# Tuning a minibinder against a glucose transport protein

A histidine sits on a strand in the binding site, with leucines and alanines nearby and loops rich in acidic residues around it. The target is the glucose-specific EIICBA component of the phosphotransferase system from Eubacteriales, possibly just one domain of it.

Target sequence: MNIFQKFINKKQEETIIEKTENGFIYAPMEGKVIPLKEINDGVFSEEMLGKGCAMKPIDGKLYAPFDGEILLITETKHAIALKSCDGIELLIHIGMDTVKMNGKGFNPLVKVGEKIKCGQSLMTFSISEIEKAGYATTTAIIVTNSDQYRDIEVLAQGHIKKSEKLIKVL

Starting binder, 75 residues in three helices: MSSSAREAIEELREEYERYRRIKREFEELNGGEAPLSPEEEEEIFEAVFSENRPSLKEKLKNISLEDLAEILEFI

This is the structural model for those sequences.
Amino acid sequence: MNIFQKFINKKQEETIIEKTENGFIYAPMEGKVIPLKEINDGVFSEEMLGKGCAMKPIDGKLYAPFDGEILLITETKHAIALKSCDGIELLIHIGMDTVKMNGKGFNPLVKVGEKIKCGQSLMTFSISEIEKAGYATTTAIIVTNSDQYRDIEVLAQGHIKKSEKLIKVL
Amino acid sequence: MSSSAREAIEELREEYERYRRIKREFEELNGGEAPLSPEEEEEIFEAVFSENRPSLKEKLKNISLEDLAEILEFI
């Protein structure tokens, strides 16, 4: 695939959401929304890093959940932290134990410090590589500054498409 | 990184790695794909995690980006 085809493909895969609402986190992937407790990992499931939900992805595409900025991409590329324009701090952790993959199967499309728009492509990841390594694809979506809010409301259960309203902070 | 945050992160690392290892070993004994019963999960949870879990959770509130990056090296 040449550089021009890569550019065309990136533009065709993303849909920028022009009118977002303050206090909303939009679904960063298509998949099944499940309660955080169902991760059963002892950390995310116990809200040790904040409140939120989990998702089981149906494809390996990750999208910006709001307008904001990239704060952190792990060296192993399995997790990304973002800050929204209205101050929401979010961790998206793709899969479980996926730090041990040492970046295999993860392909960031953005960099730390980049300003992002809701719906923008952030990263691709390989569901098949994660499963071949023996890990779950279950993804944690964590509001790491949850204590600044009176409530964190998960708005969906079951299947959700990318960029639909997922979480409301109050 | 503060000394309190460093201690909390190391305690979290030890508990997480222990829990994940034991849970994986238990699942292997059960033939791999059968989910653990609620009672089995509770037994593993109580055997692995310290009574100080609420205190640990409090110490991890509103951690810095640098501290979060440290945690993400093992999860």

Every structure and binding outcome here is computed, not measured. Each round mutates the best binder so far, called the template, and is compared with it.

## Round 1

Our model estimates that Leu72→Met/Ile75→Val leaves binding about unchanged. Methionine on helix 3 covers the same target residues as leucine: Thr74, Ala79 and Leu91. Terminal valine still rests on target Phe44 and keeps the backbone hydrogen bonds to His78 and His93. These conservative swaps seem to preserve the fit, and the starting design remains the template.

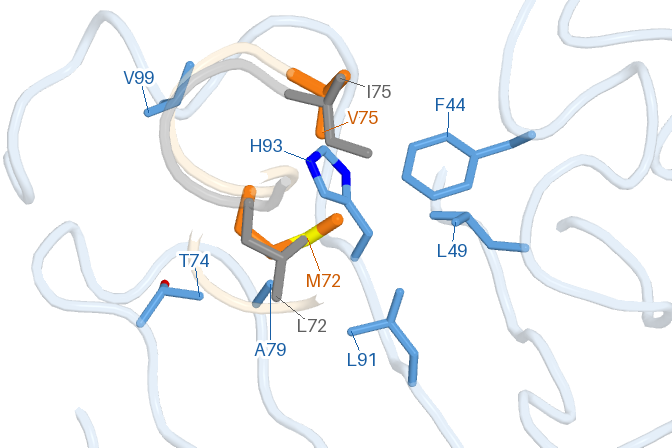
Leu72→Met/Ile75→Val near target Phe44, Thr74, Ala79 and Leu91, with old side chains gray, new ones orange and target residues blue. Each close-up shows one of several predicted models, with close polar atoms joined by dashes; the text goes by what most predictions agree on, which may be fewer bonds.

## Round 2

With Ile71→Arg/Glu73→Asp/Phe74→Leu, the binder is predicted to be far looser than the template. No reliable complex emerges. Ile71 lies against target Leu49 in the template, while the other two only graze Val99. Putting a charge against a leucine is a plausible cause, though untested alone.

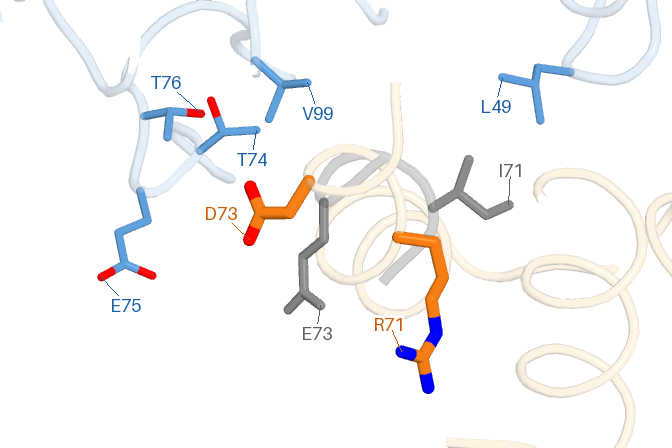
Glu73→Asp and Ile71→Arg near target Leu49, Glu75 and Val99.

## Round 3

The Tyr16→Met/Ser55→Glu/Glu73→Arg variant is expected to bind about the same, and is not kept. On helix 1, methionine retains tyrosine's contact with target Val43 but loses its hydrogen bond to Asp97, suggesting that bond is dispensable. Position 55 stays clear of the target, and 73 remains marginal.

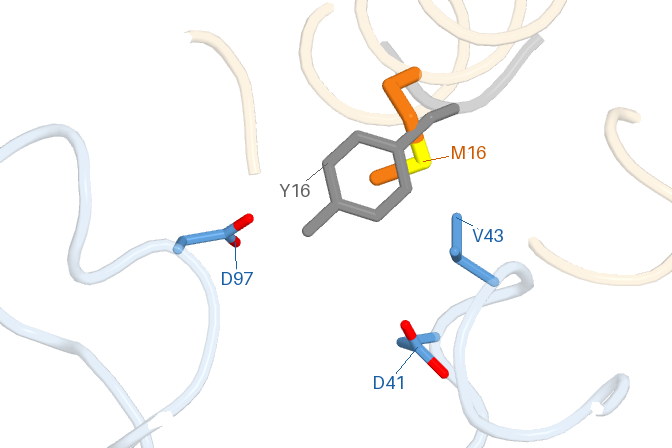
Tyr16→Met near target Asp41, Val43 and Asp97.

## Round 4

For Glu14→Arg/Phe45→Tyr, the predicted change in binding is negligible. Position 14 has no lasting target contact. On helix 2, tyrosine leans on target Glu46 as phenylalanine does and adds a hydrogen bond, which may merely replace one with water. The template stands.

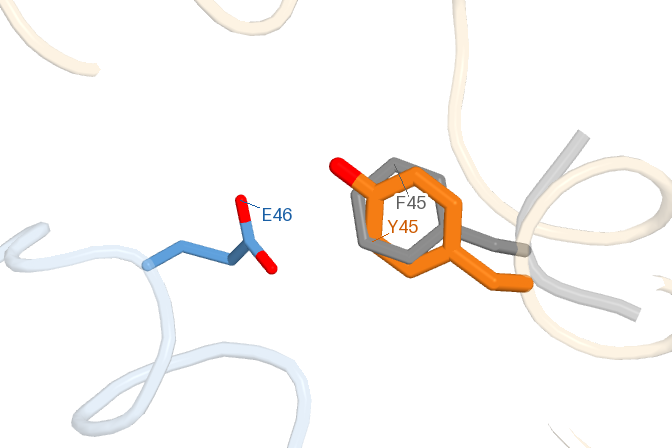
Phe45→Tyr beside target Glu46.

## Round 5

Following Glu15→Arg/Phe45→Arg/Leu65→Val, the complex shows improved predicted binding. Position 45 leaves target Glu46 for Asn40 and Asp41, hydrogen bonding to the Asn40 backbone. A long, positive hydrogen-bond donor plausibly suits this acidic loop.

Val65 keeps target Leu71 but releases target Leu72, and Arg15 makes no steady contact. Binder Tyr16 also loses its bond to target Asp97. Credit cannot be divided, and all three mutations enter the template.

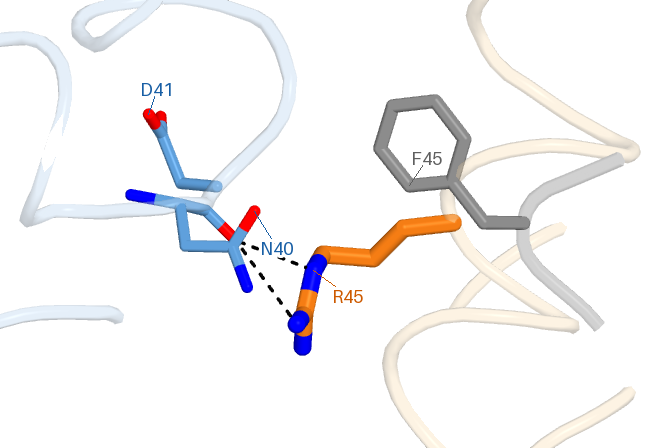
Phe45→Arg near target Asn40 and Asp41, with the old binder laid onto the new pose.

## Round 6

Against the template, Tyr16→Val/Ile71→Val is predicted to bind better, and both mutations carry forward. Val16 withdraws to the edge of target Val43, while position 71 skims Leu49 before and after. The gains lie elsewhere: binder Leu12, Phe49 and Ile63 meet target Val43, Gly42 and Thr144, respectively. Smaller side chains may let their neighbours settle closer.

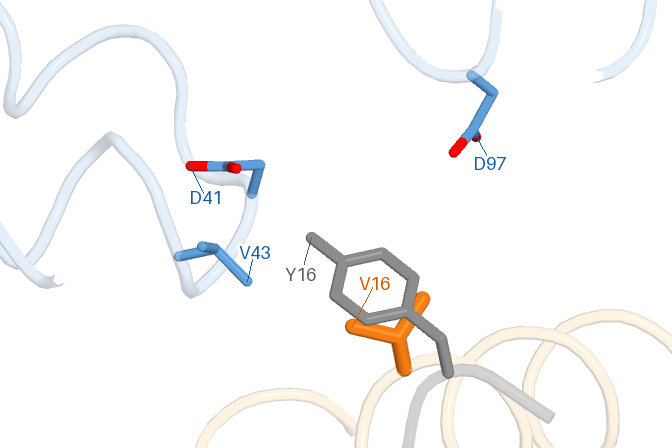
Tyr16→Val near target Asp41, Val43 and Asp97.

## Round 7

Our model estimates that Arg20→Glu/Leu60→Tyr/Ile63→Leu/Glu73→Asp diminishes binding, so the template stays. Arg20, on helix 1, forms a salt bridge with target Asp97 despite the nearby positive Lys100. Glutamate reverses this, pairing with Lys100 while facing Asp97's like charge, perhaps a poor trade. Tyr60 gains target Met48 and Leu49, but Leu63 leaves Thr144. Position 73 stays peripheral.

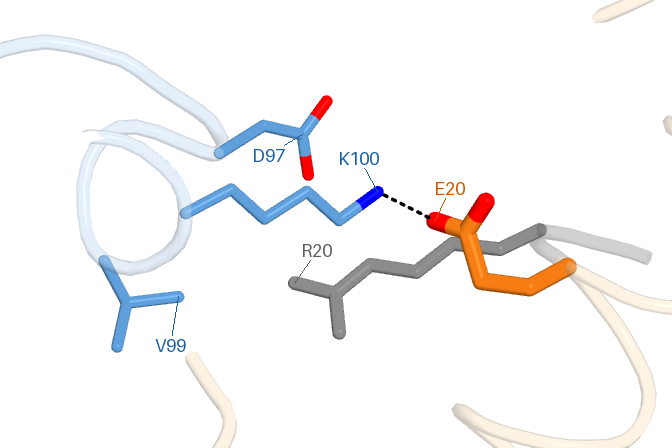
Arg20→Glu near target Asp97 and Lys100.

## Round 8

Leu12→Gln/Arg20→Leu/Leu72→Met likely gives a far looser binder and is dropped. Gln12 trades target Val43 for Met48 and a hydrogen bond to the Gly42 backbone. Leu20 abandons target Asp97, Met72 shifts from Ala79 to His93, and binder Arg45 loses its loop contacts. Since Met72 is tolerated in round 1, the helix 1 mutations are the likelier causes.

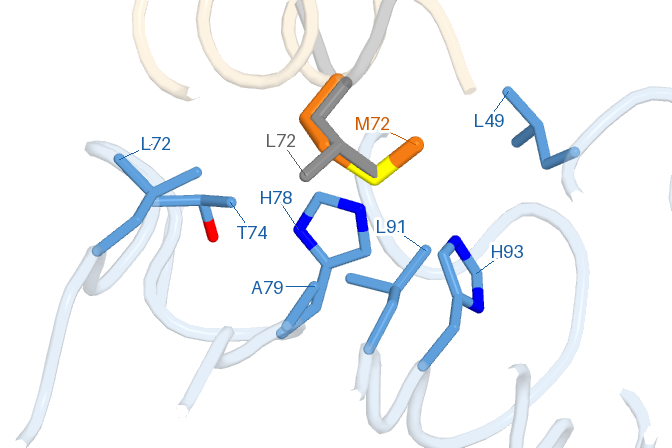
Leu72→Met near target Thr74, Ala79, Leu91 and His93.

## Round 9

The Arg20→Leu/Leu60→Arg/Ile63→Leu/Leu68→Tyr variant is expected to bind far worse, with no dependable placement on the target. Leu20 cannot form the bridge to target Asp97, and Arg60 puts a charge near Met48. Positions 63 and 68 change where the template touches target Thr144 and Leu91. Any of these could contribute, and none is kept.

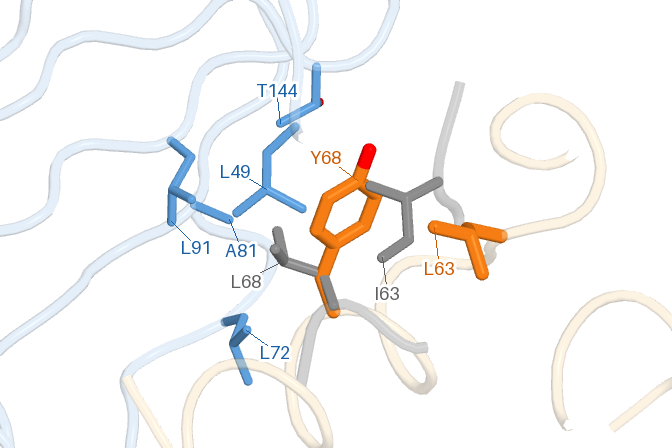
Leu68→Tyr and Ile63→Leu near target Leu49, Leu91 and Thr144.

## Round 10

For Arg20→Phe/Arg45→Tyr/Asn62→Tyr/Leu72→Phe, the prediction is a large decrease in binding. Phe20 lies against target Asp97 and Lys100 without pairing with either charge. Tyr45 exchanges its hydrogen bond to target Asn40 for one to Asp97, and Tyr62 loses asparagine's bonds to Asp147. Phe72 meets target His93 instead of Ala79. Rings seem poor substitutes for these polar contacts, and the template holds.

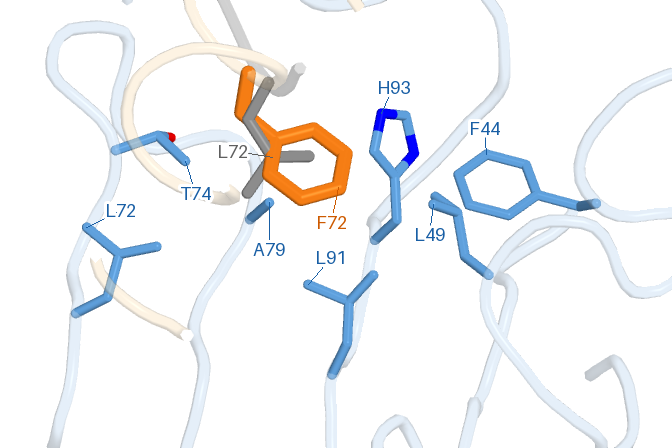
Leu72→Phe near target Thr74, Ala79, Leu91 and His93.

## Round 11

Following Leu12→Lys/Phe49→Trp/Glu73→Gln, the complex shows severely impaired predicted binding, and its arrangement is uncertain. In the template, Leu12 and Phe49 both cover target Val43, while Glu73 hardly reaches Val99. A charge at 12 or a larger ring at 49 could spoil that shared nonpolar contact. The variant is set aside.

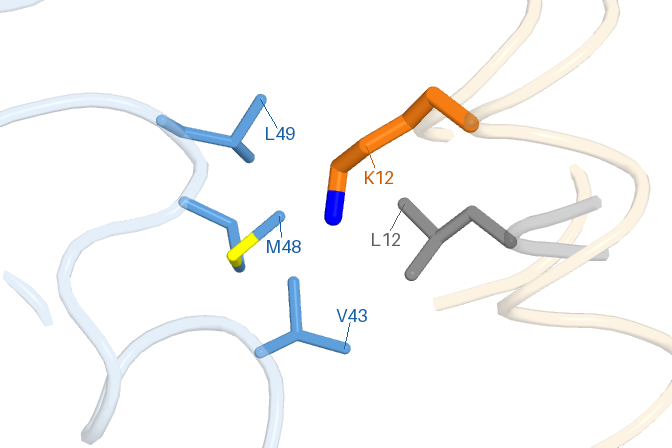
Leu12→Lys near target Val43, Met48 and Leu49.

## Round 12

Compared with the template, Tyr19→Asn/Glu41→Asp/Phe49→Tyr/Asn52→Val is predicted to bind better. Tyr49, on helix 2, keeps target Gly42 and Val43 and also reaches Met48, while binder Leu60 settles on target Leu49. Binder Asn19 and Asp41 only brush the target, and Val52 has no steady contact.

Broader nonpolar coverage may outweigh the lost salt bridge between binder Lys57 and target Glu47, though no mutation is isolated. All four join the template.

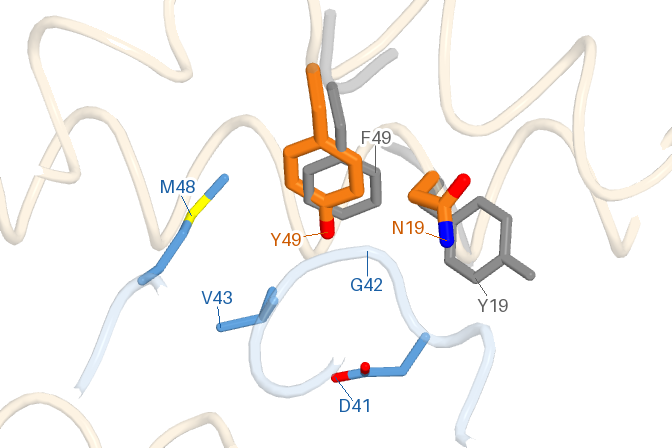
Phe49→Tyr and Tyr19→Asn near target Asp41, Gly42, Val43 and Met48.

## Round 13

Our model estimates that Leu12→Ile/Leu68→Phe/Leu72→Tyr greatly diminishes binding, so it is discarded. Ile12 adds target Gly42 and Met48 to Val43. Phe68 moves from target Leu72 and Leu91 to Leu49 and Thr144, while Tyr72 gives up Ala79 for Leu49 and His93. Binder Arg20 loses target Asp97. The rings may displace the binder, so new contacts need not mean a better fit.

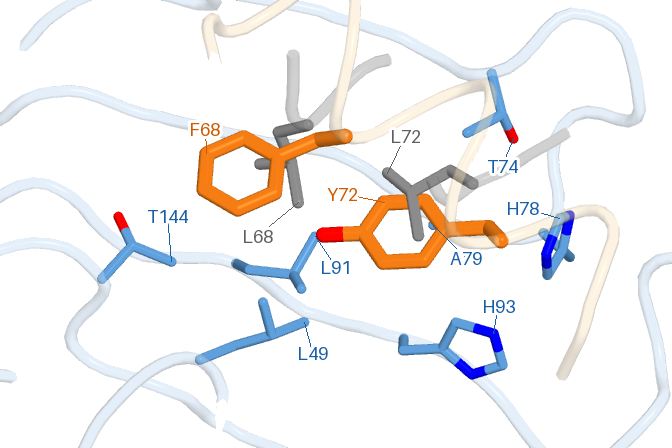
Leu72→Tyr and Leu68→Phe near target Leu49, Ala79, Leu91, His93 and Thr144.

## Round 14

With Arg45→Ile/Leu60→Val/Ala69→Ser/Leu72→Phe, the binder is predicted to be far looser, and the template stays. Ile45 touches target Asn40 but cannot hydrogen bond through its side chain. The shorter Val60 scarcely reaches target Leu49, while Ser69 remains on target Leu72. Phe72 again misses Ala79, and binder Tyr49 leaves target Val43 and Met48. The damage may be shared across both helices.

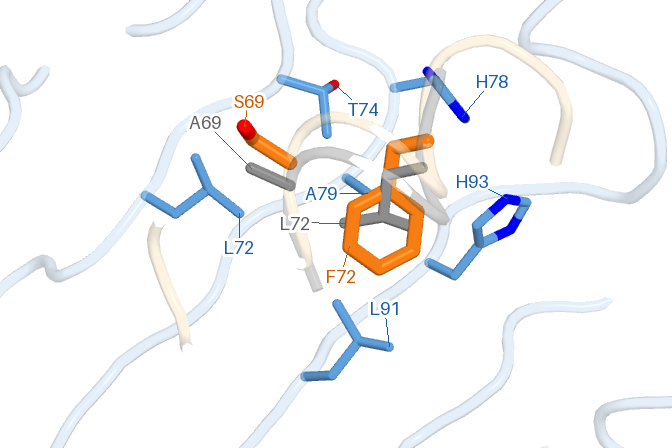
Leu72→Phe and Ala69→Ser near target Leu72, Ala79, Leu91 and His93.

## Round 15

The Arg20→Asp/Ile63→Arg/Leu72→Asn/Ile75→Phe variant is expected to bind far worse and is not kept. Asp20 pairs with target Lys100 in place of Asp97. Arg63 hydrogen bonds to the backbones of target Leu49 and Thr144, and Phe75 trades its backbone bonds to His78 and His93 for ones to Asp97 through Val99. Asn72 loses target Thr74 and places an amide against Ala79 and Leu91, where shedding water probably costs more than the new bonds repay.

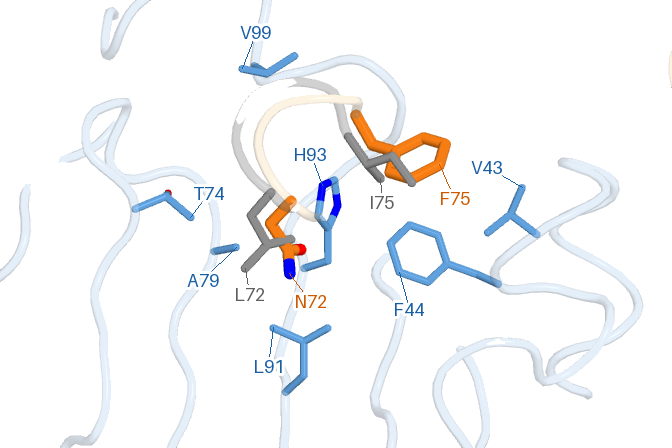
Ile75→Phe and Leu72→Asn near target Phe44, Ala79, Leu91 and His93.

## The resulting design

The best design is the round 12 variant, which also carries the mutations of rounds 5 and 6. It is predicted to bind far better than the start, with a confidently modelled interface.

Final sequence: MSSSAREAIEELRERVERNRRIKREFEELNGGEAPLSPEEDEEIREAVYSEVRPSLKEKLKNISVEDLAEVLEFI

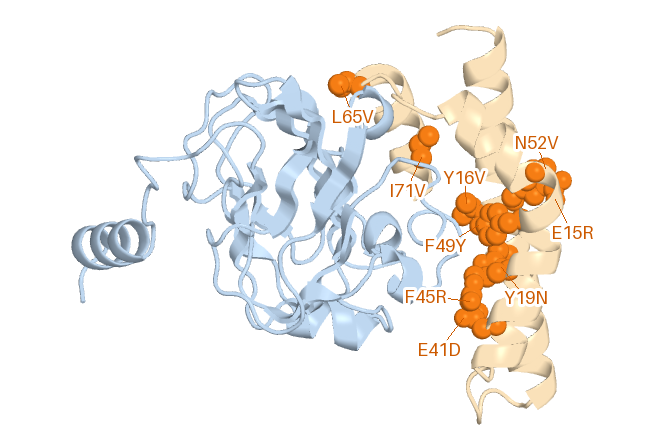
The final complex, with the target pale blue, the binder pale orange and side chains that differ from the start as orange spheres.

## What this target wants

Mutations came in groups, so these preferences are inferences. The predictions favor aliphatic side chains over the target's strands: binder Leu72 on Thr74, Ala79 and Leu91, and binder Leu68 on target Leu72 and Leu91. Binder Ile75 covers target Phe44, with its backbone bonded to His78 and His93.

The target loop from Gly42 to Leu49 takes nonpolar cover from binder Leu12, Tyr49, Leu56 and Leu60. At the acidic edges, the predictions favor binder Arg20 at target Asp97 and Arg45 at Asn40 and Asp41. Small valines suit binder positions 16 and 71.

They argue against rings at binder positions 68 and 72, asparagine at 72, charges at 12 and 71, and replacing Arg20 or Arg45. Extra hydrogen bonds are no reason to give up these contacts.